Nanobody design against a NIPSNAP domain protein

A glutamine sat midway along a beta strand of the target, offering both its side chain and its backbone for hydrogen bonds. The target was a NIPSNAP domain-containing protein from Pseudomonadota, and the binder was a 116-residue nanobody. All structures and binding effects described here are computed predictions, however plausible they look, and none was measured.

Target sequence: MIYELKKYTANPGKAEALKQRFQARTMPIFERLGIEVLHCWTEPGAPDAFYYLTRFPSAEARDAALQAFGADPEWKAAKAASETDGPLLAGQTTVALVPTEFSPHEKA

Starting nanobody: QVQLVESGGGLVRTGGSLRLSCAASGSLFGDLTHKWYRQAPGLQREWIATIFDDGEVDYASSVEGRFTGSRENEETVYLYLNNLEPEDTAVYYCEVFDSGTNKSYWGQGTQVTVSS

The predicted pose of the binder on its target:
């Protein structure tokens, strides 16, 4: 199992649009493509920040799933429709993670 | 302070190609996201590509298939402009977002002119 924590930072005034797109479009497309979302968070004191955690069976499975997502016609249409005034994201960070042997929930 | 320098613009004929570069330097603290924009005379600035910290590239539909972005390192990216048309004539700008400070920085732009 490999996990991926993403932090999105929205452009000014775009935080709600970003979260609404993620909930209404990104998550259902992820589900269709087999991308498992475990949690989504906001950060107190950082209203433009949005985090989510995904899980994949392997690094190869992650790469294939993310390639399929980026090429997906439904996603491309949703992205274009929401970004007529420019991108919603100012930027992102990505951290790939593997569970430790002492992780309390990985074995459950 | 952060400095951001675009280069590689110039005059090219229809169907030609150029490579733009954007190099960021100075007090940068987090992962960097680079974006390319362009602005033709009398028009609003148009987003054309985003190059993420991990090298993934996202394109506007107007340039997809013709333009290619790539990341050389944490600070420097390229935008390859292929099959250029007169409507691609614009000043091309690079923006960099520093996730460590949540600040964006802009270059002064590089002119691309496509003649028929």
């Amino acid at each position: 199992m490999i996990y991926e924590l993403k932090k999105y930072t929205a452009n000014p005034g775009k935080a709600e649009a970003l979260k609404q797109r993620f909930q209404a479009r990104t998550m259902p497309i992820f589900e269709r493509l087999g991308i498992e979302v475990l949690h989504c968070w906001t950060e107190p004191g950082a209203p433009d920040a949005f985090y989510y955690l995904t899980r994949f069976p392997s690094a190869e499975a992650r790469d294939a799933a993310l390639q399929a997502f980026g090429a997906d016609p439904e996603w491309k249409a949703a992205k274009a429709a929401s970004e007529t005034d420019g991108p919603l994201l100012a930027g992102q960070t990505t951290v790939a993670l593997v569970p430790t042997e002492f992780s309390p929930h990985e074995k459950a | 302070q952060v400095q951001l320098v675009e280069s590689g613009g110039g005059l090219v004929r229809t169907g030609g190609s150029l490579r733009l570069s954007c190099a960021a330097s100075g007090s940068l603290f987090g992962d960097l996201t680079h974006k390319w924009y362009r602005q033709a005379p009398g028009l609003q600035r148009e987003w054309i590509a985003t190059i993420f910290d991990d090298g993934e590239v996202d394109y506007a539909s107007s340039v997809e298939g013709r333009f290619t972005g790539s990341r050389e390192n944490e600070e420097t990216v390229y935008l390859y402009l292929n099959n250029l048309e007169p409507e691609d004539t614009a000043v091309y700008y690079c923006e960099v977002f520093d996730s460590g400070t949540n600040k964006s920085y802009w270059g002064q732009g590089t002119q691309v002119t496509v003649s028929s």

Numbering runs sequentially along each chain rather than following an antibody scheme. That glutamine was Gln92, in a stretch from Leu89 to Thr94. The site also took in Lys6, Lys7 and Thr9 on another strand, the helix residues Lys76 and Lys79, and the loop residues Asn11, Glu83 and Pro87. A script made each design by substituting residues in the best binder so far, the incumbent.

1. The binder's Phe97, in CDR3, was changed to Met. Its ring had rested against the target's Thr9, Ala90 and Gly91. The binder bearing Met97 was predicted to underperform the starting design, which remained the incumbent. No reliable pose emerged. Methionine is hydrophobic too, but a flexible chain probably covered these small residues less well than a flat ring.

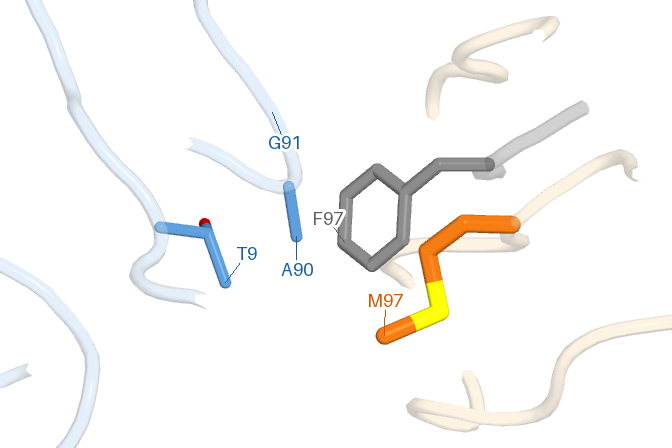
Phe97 to Met beside the target's Thr9, Ala90 and Gly91, with the old side chain in gray, the new one in orange and target residues in blue. Here and below, any dashes link polar atoms that lie close in one sampled model; the description keeps to bonds found in a majority of the models.

2. Next came Phe29 to Ser in the binder's CDR1, where the phenylalanine had made no lasting contact with the target. Modelled binding rose, and this design became the incumbent. Ser29 made no lasting contact either, so the interface did not explain the gain. Removing a large hydrophobic group may have changed how the loop settled.

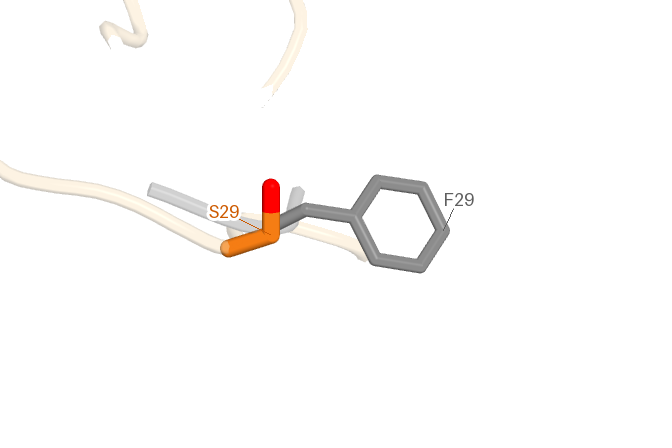
Phe29 to Ser, with no target residue near enough to draw.

3. In CDR2, the binder's Asp58, which lay against the target's Lys79, was changed to Trp. The substitution greatly weakened predicted binding and was discarded. The binder could no longer be placed with confidence. A bulky, rigid indole was probably a poor fit beside the charged face of this helix.

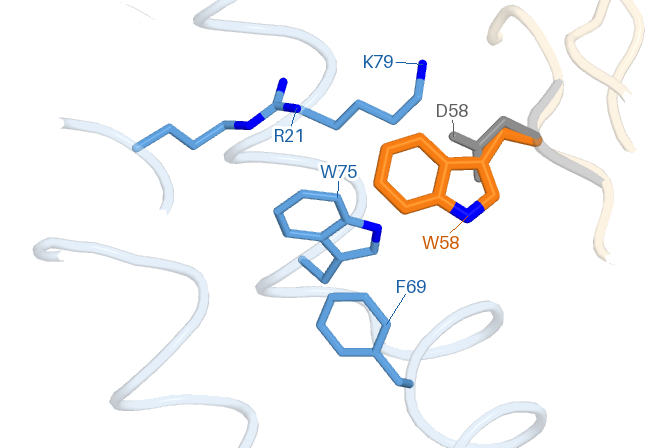
Asp58 to Trp, overlaid on the earlier pose, with the target's Arg21, Phe69, Trp75 and Lys79.

4. The binder's Asp53, also in CDR2, was changed to Asn. The aspartate had hydrogen-bonded to the target's Gln92 and Thr94, including the Thr94 backbone, and packed against Gln92 and Thr93. This design was predicted to perform much like the incumbent and was not kept. Asn53 only grazed Gln92, which suggested that the aspartate's bonds had brought little net benefit, perhaps because they merely replaced bonds to water.

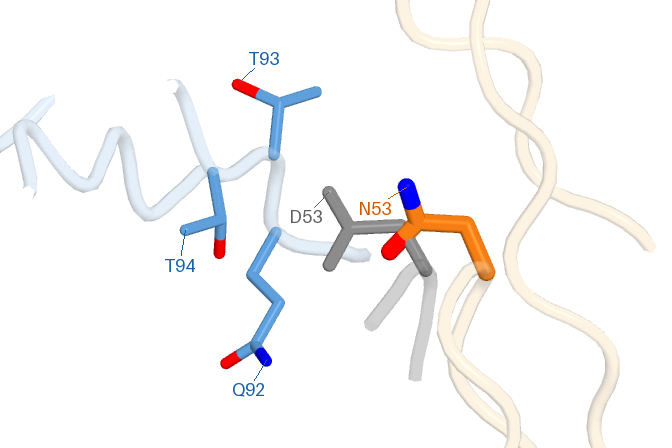
Asp53 to Asn beside the target's Gln92, Thr93 and Thr94.

5. Leu28 to Ile altered a binder CDR1 residue that had no regular contact with the target. Computed binding held steady, and the incumbent stayed. Ile28 also stayed clear of the target, so exchanging one hydrophobic isomer for another apparently mattered little here.

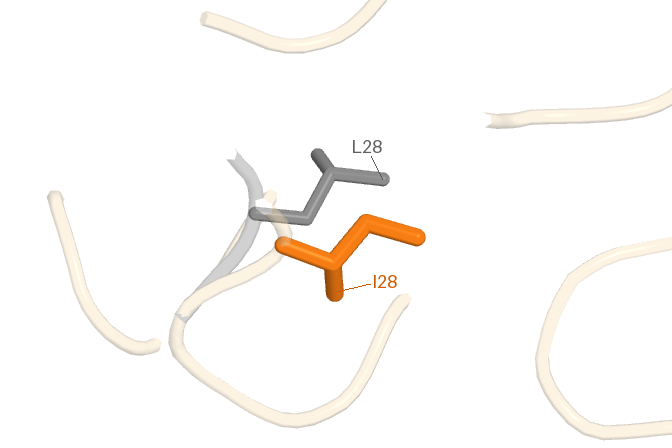
Leu28 to Ile, with no target residue within drawing range.

6. This design paired Thr33 to Ser in the binder's CDR1 with Asp53 to Asn. Thr33 had packed on the target's Gly91 and hydrogen-bonded to the Gln92 backbone, while Asp53 had engaged Gln92 through Thr94. Together the substitutions strengthened predicted binding, and both were carried forward. Ser33 kept the bond but gave up Gly91, which the binder's Phe52 now covered. Asn53 formed a backbone-to-backbone hydrogen bond with Gln92 and packed on Thr93, and the binder's Asp54 gained a hydrogen bond to Gln92. Because Asn53 alone had been neutral, the gain seemed to need Ser33, whose smaller size may have let CDR2 move closer. Ser33 was never tested alone.

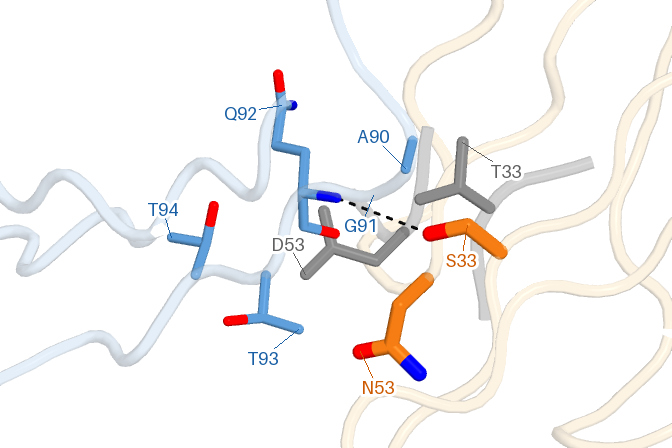
Thr33 to Ser and Asp53 to Asn along the target strand from Ala90 to Thr94.

7. The binder's Ser99, a CDR3 residue without a settled target contact, was changed to Gly. The binder bearing Gly99 outperformed the incumbent in the model and replaced it. The glycine only brushed the target's Lys7, too little to account for the result. Its backbone freedom may have let the loop turn more comfortably.

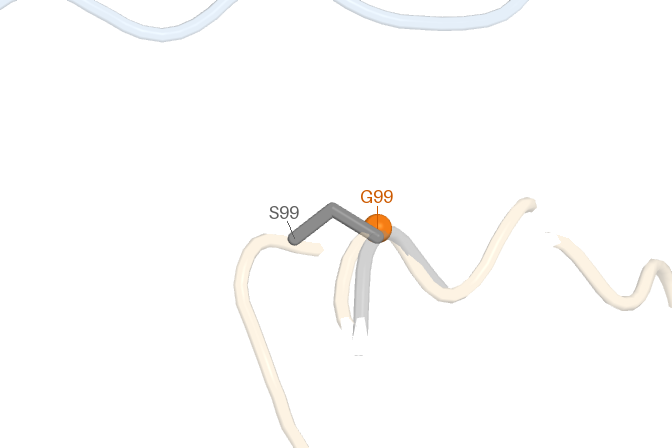
Ser99 to Gly, with no target residue close enough to show.

8. Phe97 to Asp put a carboxylate where the binder's ring had covered the target's Thr9, Ala90 and Gly91. Modelled binding dropped sharply, and Phe97 stayed. Asp97 scarcely reached Ala90. The binder's Phe52 picked up contact with Ala90, but its Lys35 lost a hydrogen bond to the Leu89 backbone and its Glu56 lost one to Gln92. A short, charged side chain was probably unable to cover this largely nonpolar patch.

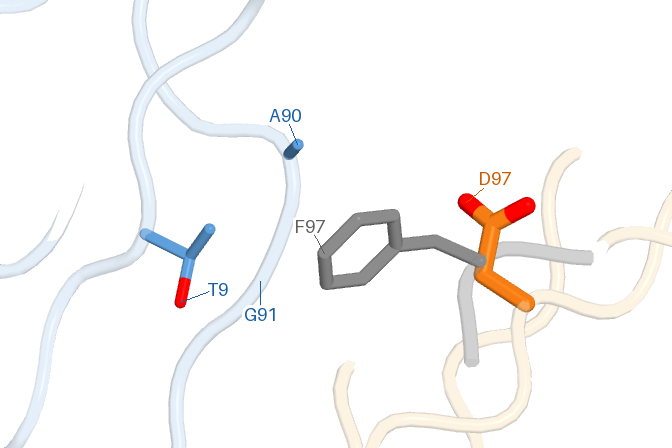
Asp in place of Phe97 near the target's Thr9, Ala90 and Gly91.

9. The binder's Asp54, in CDR2, was changed to Asn. It had formed a salt bridge with the target's Lys6, and both hydrogen-bonded to and packed against Gln92 and Thr94. The substitution severely weakened predicted binding and was dropped. Asn54 held on to Thr94 alone. The binder's Asn53 and Gly99 found new hydrogen bonds to Thr94 and Lys7, but the Asn53–Gln92 and Lys35–Leu89 bonds broke. Since asparagine nearly matches aspartate in shape, the missing charge was the likely cause.

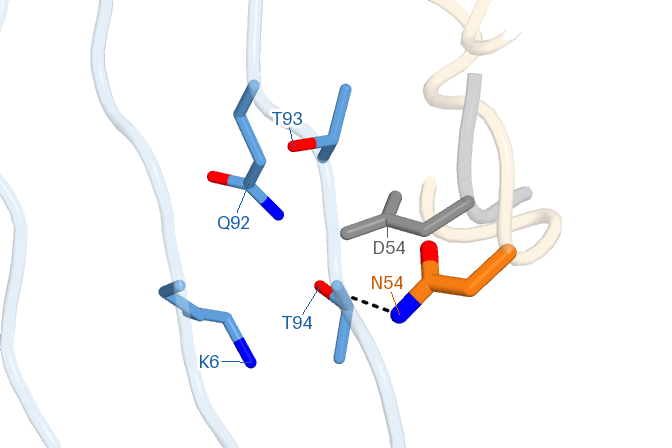
Asp54 to Asn with the target's Lys6, Gln92, Thr93 and Thr94.

10. Asp58 to Gly removed a binder side chain that formed a salt bridge with the target's Lys79 while sitting near the like-charged Glu83. The resulting design was predicted to fall far short of the incumbent and was set aside. Gly58 had no stable target contact, and the binder's Lys35 again let go of the Leu89 backbone. Losing the contact with Lys79, loosening the binder's own backbone, or both could have been responsible.

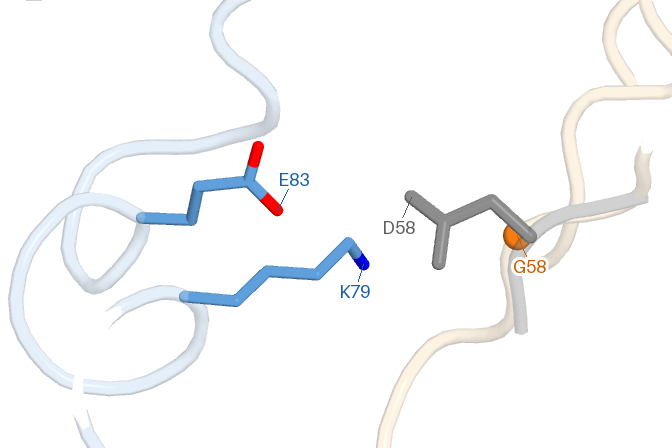
Asp58 to Gly near the target's Lys79 and Glu83.

11. The binder received Asp54 to Met together with Phe97 to Met. The aspartate had engaged the target's Lys6, Gln92 and Thr94, and the ring had lain over Thr9, Ala90 and Gly91. Computed binding fell steeply, and neither substitution was kept. There was no dependable pose to inspect. Met97 had already hurt on an earlier background and Met54 could not form a salt bridge, but their shares of the loss could not be separated.

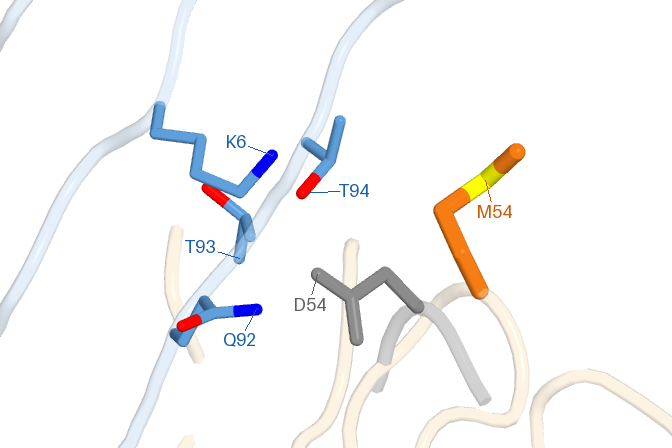
The Asp54 to Met substitution with the target's Lys6, Gln92, Thr93 and Thr94.

12. Asp54 to Ser placed a small hydroxyl side chain where the binder had met the target's Lys6, Gln92 and Thr94. This weakened predicted binding by a wide margin, so Asp54 stayed. Ser54 made only glancing contact with Thr94, and the Lys35–Leu89 and Asn53–Gln92 bonds disappeared, as they had with Asn54. Polarity without a negative charge again seemed insufficient.

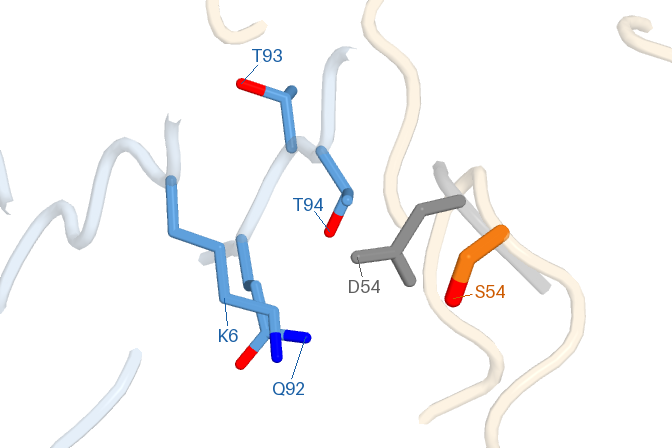
Asp54 to Ser beside the target's Lys6, Gln92, Thr93 and Thr94.

13. The binder's Phe52, in CDR2, was changed to His. It had packed across the target's Leu89, Gly91 and Gln92. The binder bearing His52 was predicted to do far worse than the incumbent and went no further. Its position on the target was uncertain. Histidine's smaller, more polar ring probably made a poorer partner for the leucine and the exposed glycine backbone.

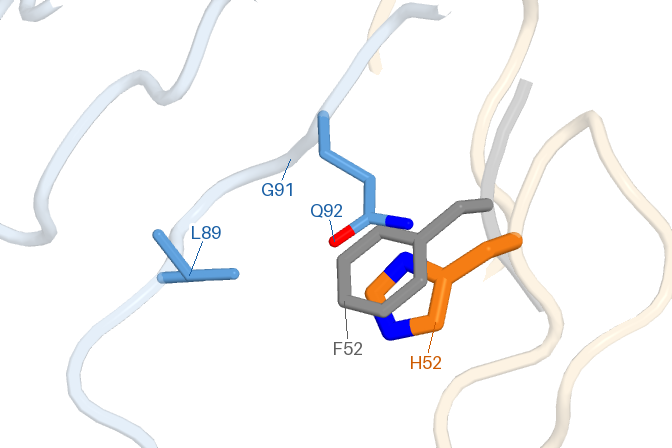
Phe52 to His with the target's Leu89, Gly91 and Gln92.

14. Asp58 to Gln put a neutral amide at the binder position that paired with the target's Lys79 and neighboured Glu83. Modelled binding stayed about level, and the incumbent was retained. Gln58 packed against Lys79, and the binder's Asp54 added a contact with Thr93. Giving up the salt bridge may have been offset by relief from the repulsion with Glu83. Set beside Trp and Gly, this suggested that a moderately sized polar side chain mattered more than charge.

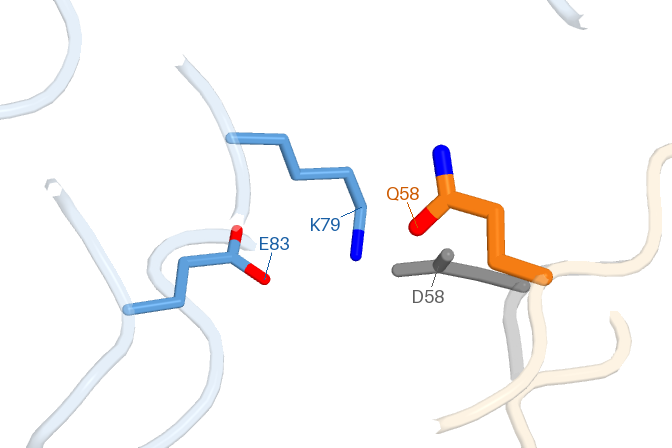
Asp58 to Gln alongside the target's Lys79 and Glu83.

15. In CDR1, the binder's Asp31, which rested on the target's Thr93, was changed to Ile. The substitution cut predicted binding heavily and was not adopted. Ile31 kept no contact with the target. The binder's Leu32 now touched Thr9 and Gly91, and its Ser33 bonded to the Ala90 backbone, but Asn53 lost its hold on Gln92 and Thr93, and Asp54 lost Lys6. The branched hydrophobic side chain may have reshaped CDR1 and pulled CDR2 out of position.

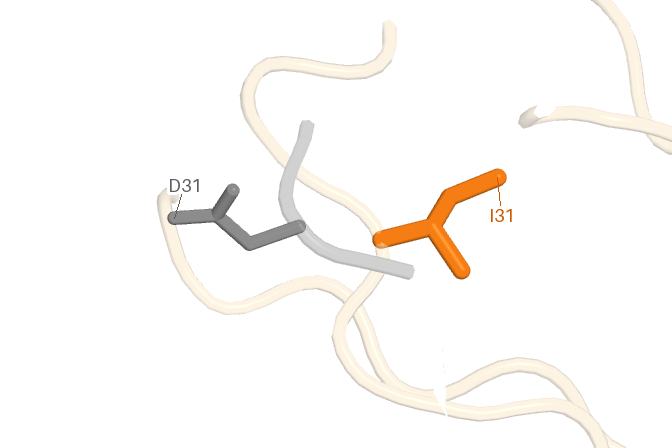
Asp31 to Ile, with the old binder overlaid on the new pose and no target residue near enough to draw.

16. This design combined Phe52 to Asp with Asp54 to Leu. The binder's Phe52 had covered the target's Leu89, Gly91 and Gln92, and its Asp54 had engaged Lys6, Gln92 and Thr94. The pair was predicted to underperform the incumbent badly, and both substitutions were discarded. The pose shifted, leaving Asp52 against Gln92 and bonded to Thr94, and Leu54 against Thr94. New contacts, including a salt bridge from the binder's Glu64 to the target's Lys76, came as Asn53 and Glu56 lost their bonds to Gln92. Moving the charge apparently replaced neither the ring nor the Lys6 pairing, though neither substitution was tested alone.

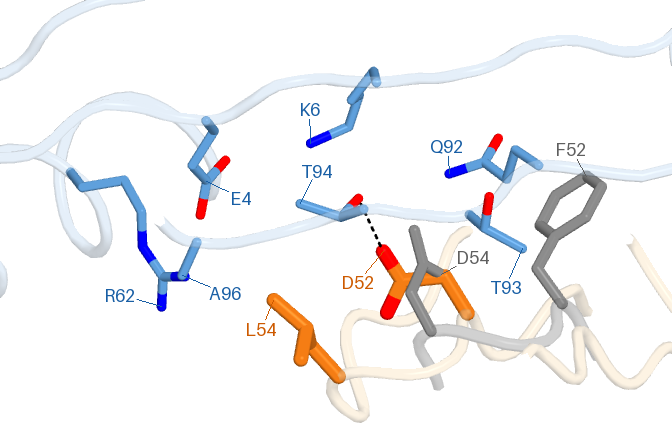
Phe52 to Asp and Asp54 to Leu, with target residues including Lys6, Gln92, Thr93 and Thr94.

17. Phe97 to Ala trimmed the binder's ring over the target's Thr9, Ala90 and Gly91 down to a methyl group. Computed binding plunged, and the incumbent stood. Ala97 had no persistent contact. The binder's Asp54 gained Thr93 but lost its Lys6 salt bridge, and the Lys35–Leu89 bond broke. Taken with Met and Asp, this suggested that the broad ring both covered the patch and steadied contacts elsewhere.

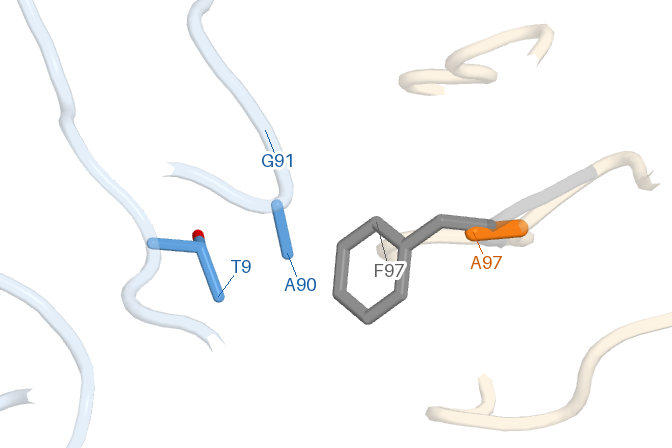
Phe97 to Ala with the target's Thr9, Ala90 and Gly91.

The best binder overall was design 7, which carried Phe29 to Ser, Thr33 to Ser, Asp53 to Asn and Ser99 to Gly. It had a confidently modelled interface and was predicted to bind far better than the starting nanobody.

Final nanobody: QVQLVESGGGLVRTGGSLRLSCAASGSLSGDLSHKWYRQAPGLQREWIATIFNDGEVDYASSVEGRFTGSRENEETVYLYLNNLEPEDTAVYYCEVFDGGTNKSYWGQGTQVTVSS

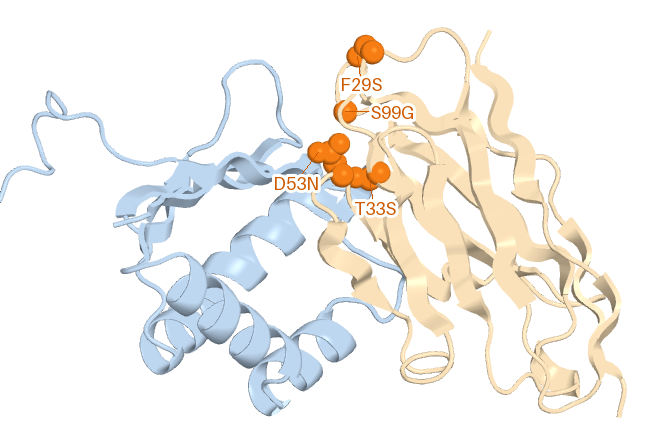
The final complex, with the target in pale blue, the binder in pale orange and the side chains that differ from the start as orange spheres.

The predictions favored a binder that combined aromatic packing and hydrogen bonds along the target strand from Leu89 to Thr94. They called for phenylalanine at binder position 97, over Thr9, Ala90 and Gly91, and at position 52, over Leu89, Gly91 and Gln92. Position 54 needed aspartate to pair with Lys6 and bond to Gln92 and Thr94. Asp31 was preferred to Ile beside Thr93, while position 58, facing Lys79, accepted either Asp or Gln.

The binder's Lys35 bonded to Asn11 and the Leu89 backbone, Glu56 bonded to Gln92, and Trp47 rested on Pro87, although none of these was varied. The predicted gains came from smaller residues at positions 29 and 99, and from Ser33 combined with Asn53. The models argued against shrinking either ring or making it polar, neutralizing Asp54, putting a branched hydrophobic residue at position 31, and using either a very bulky side chain or none at position 58.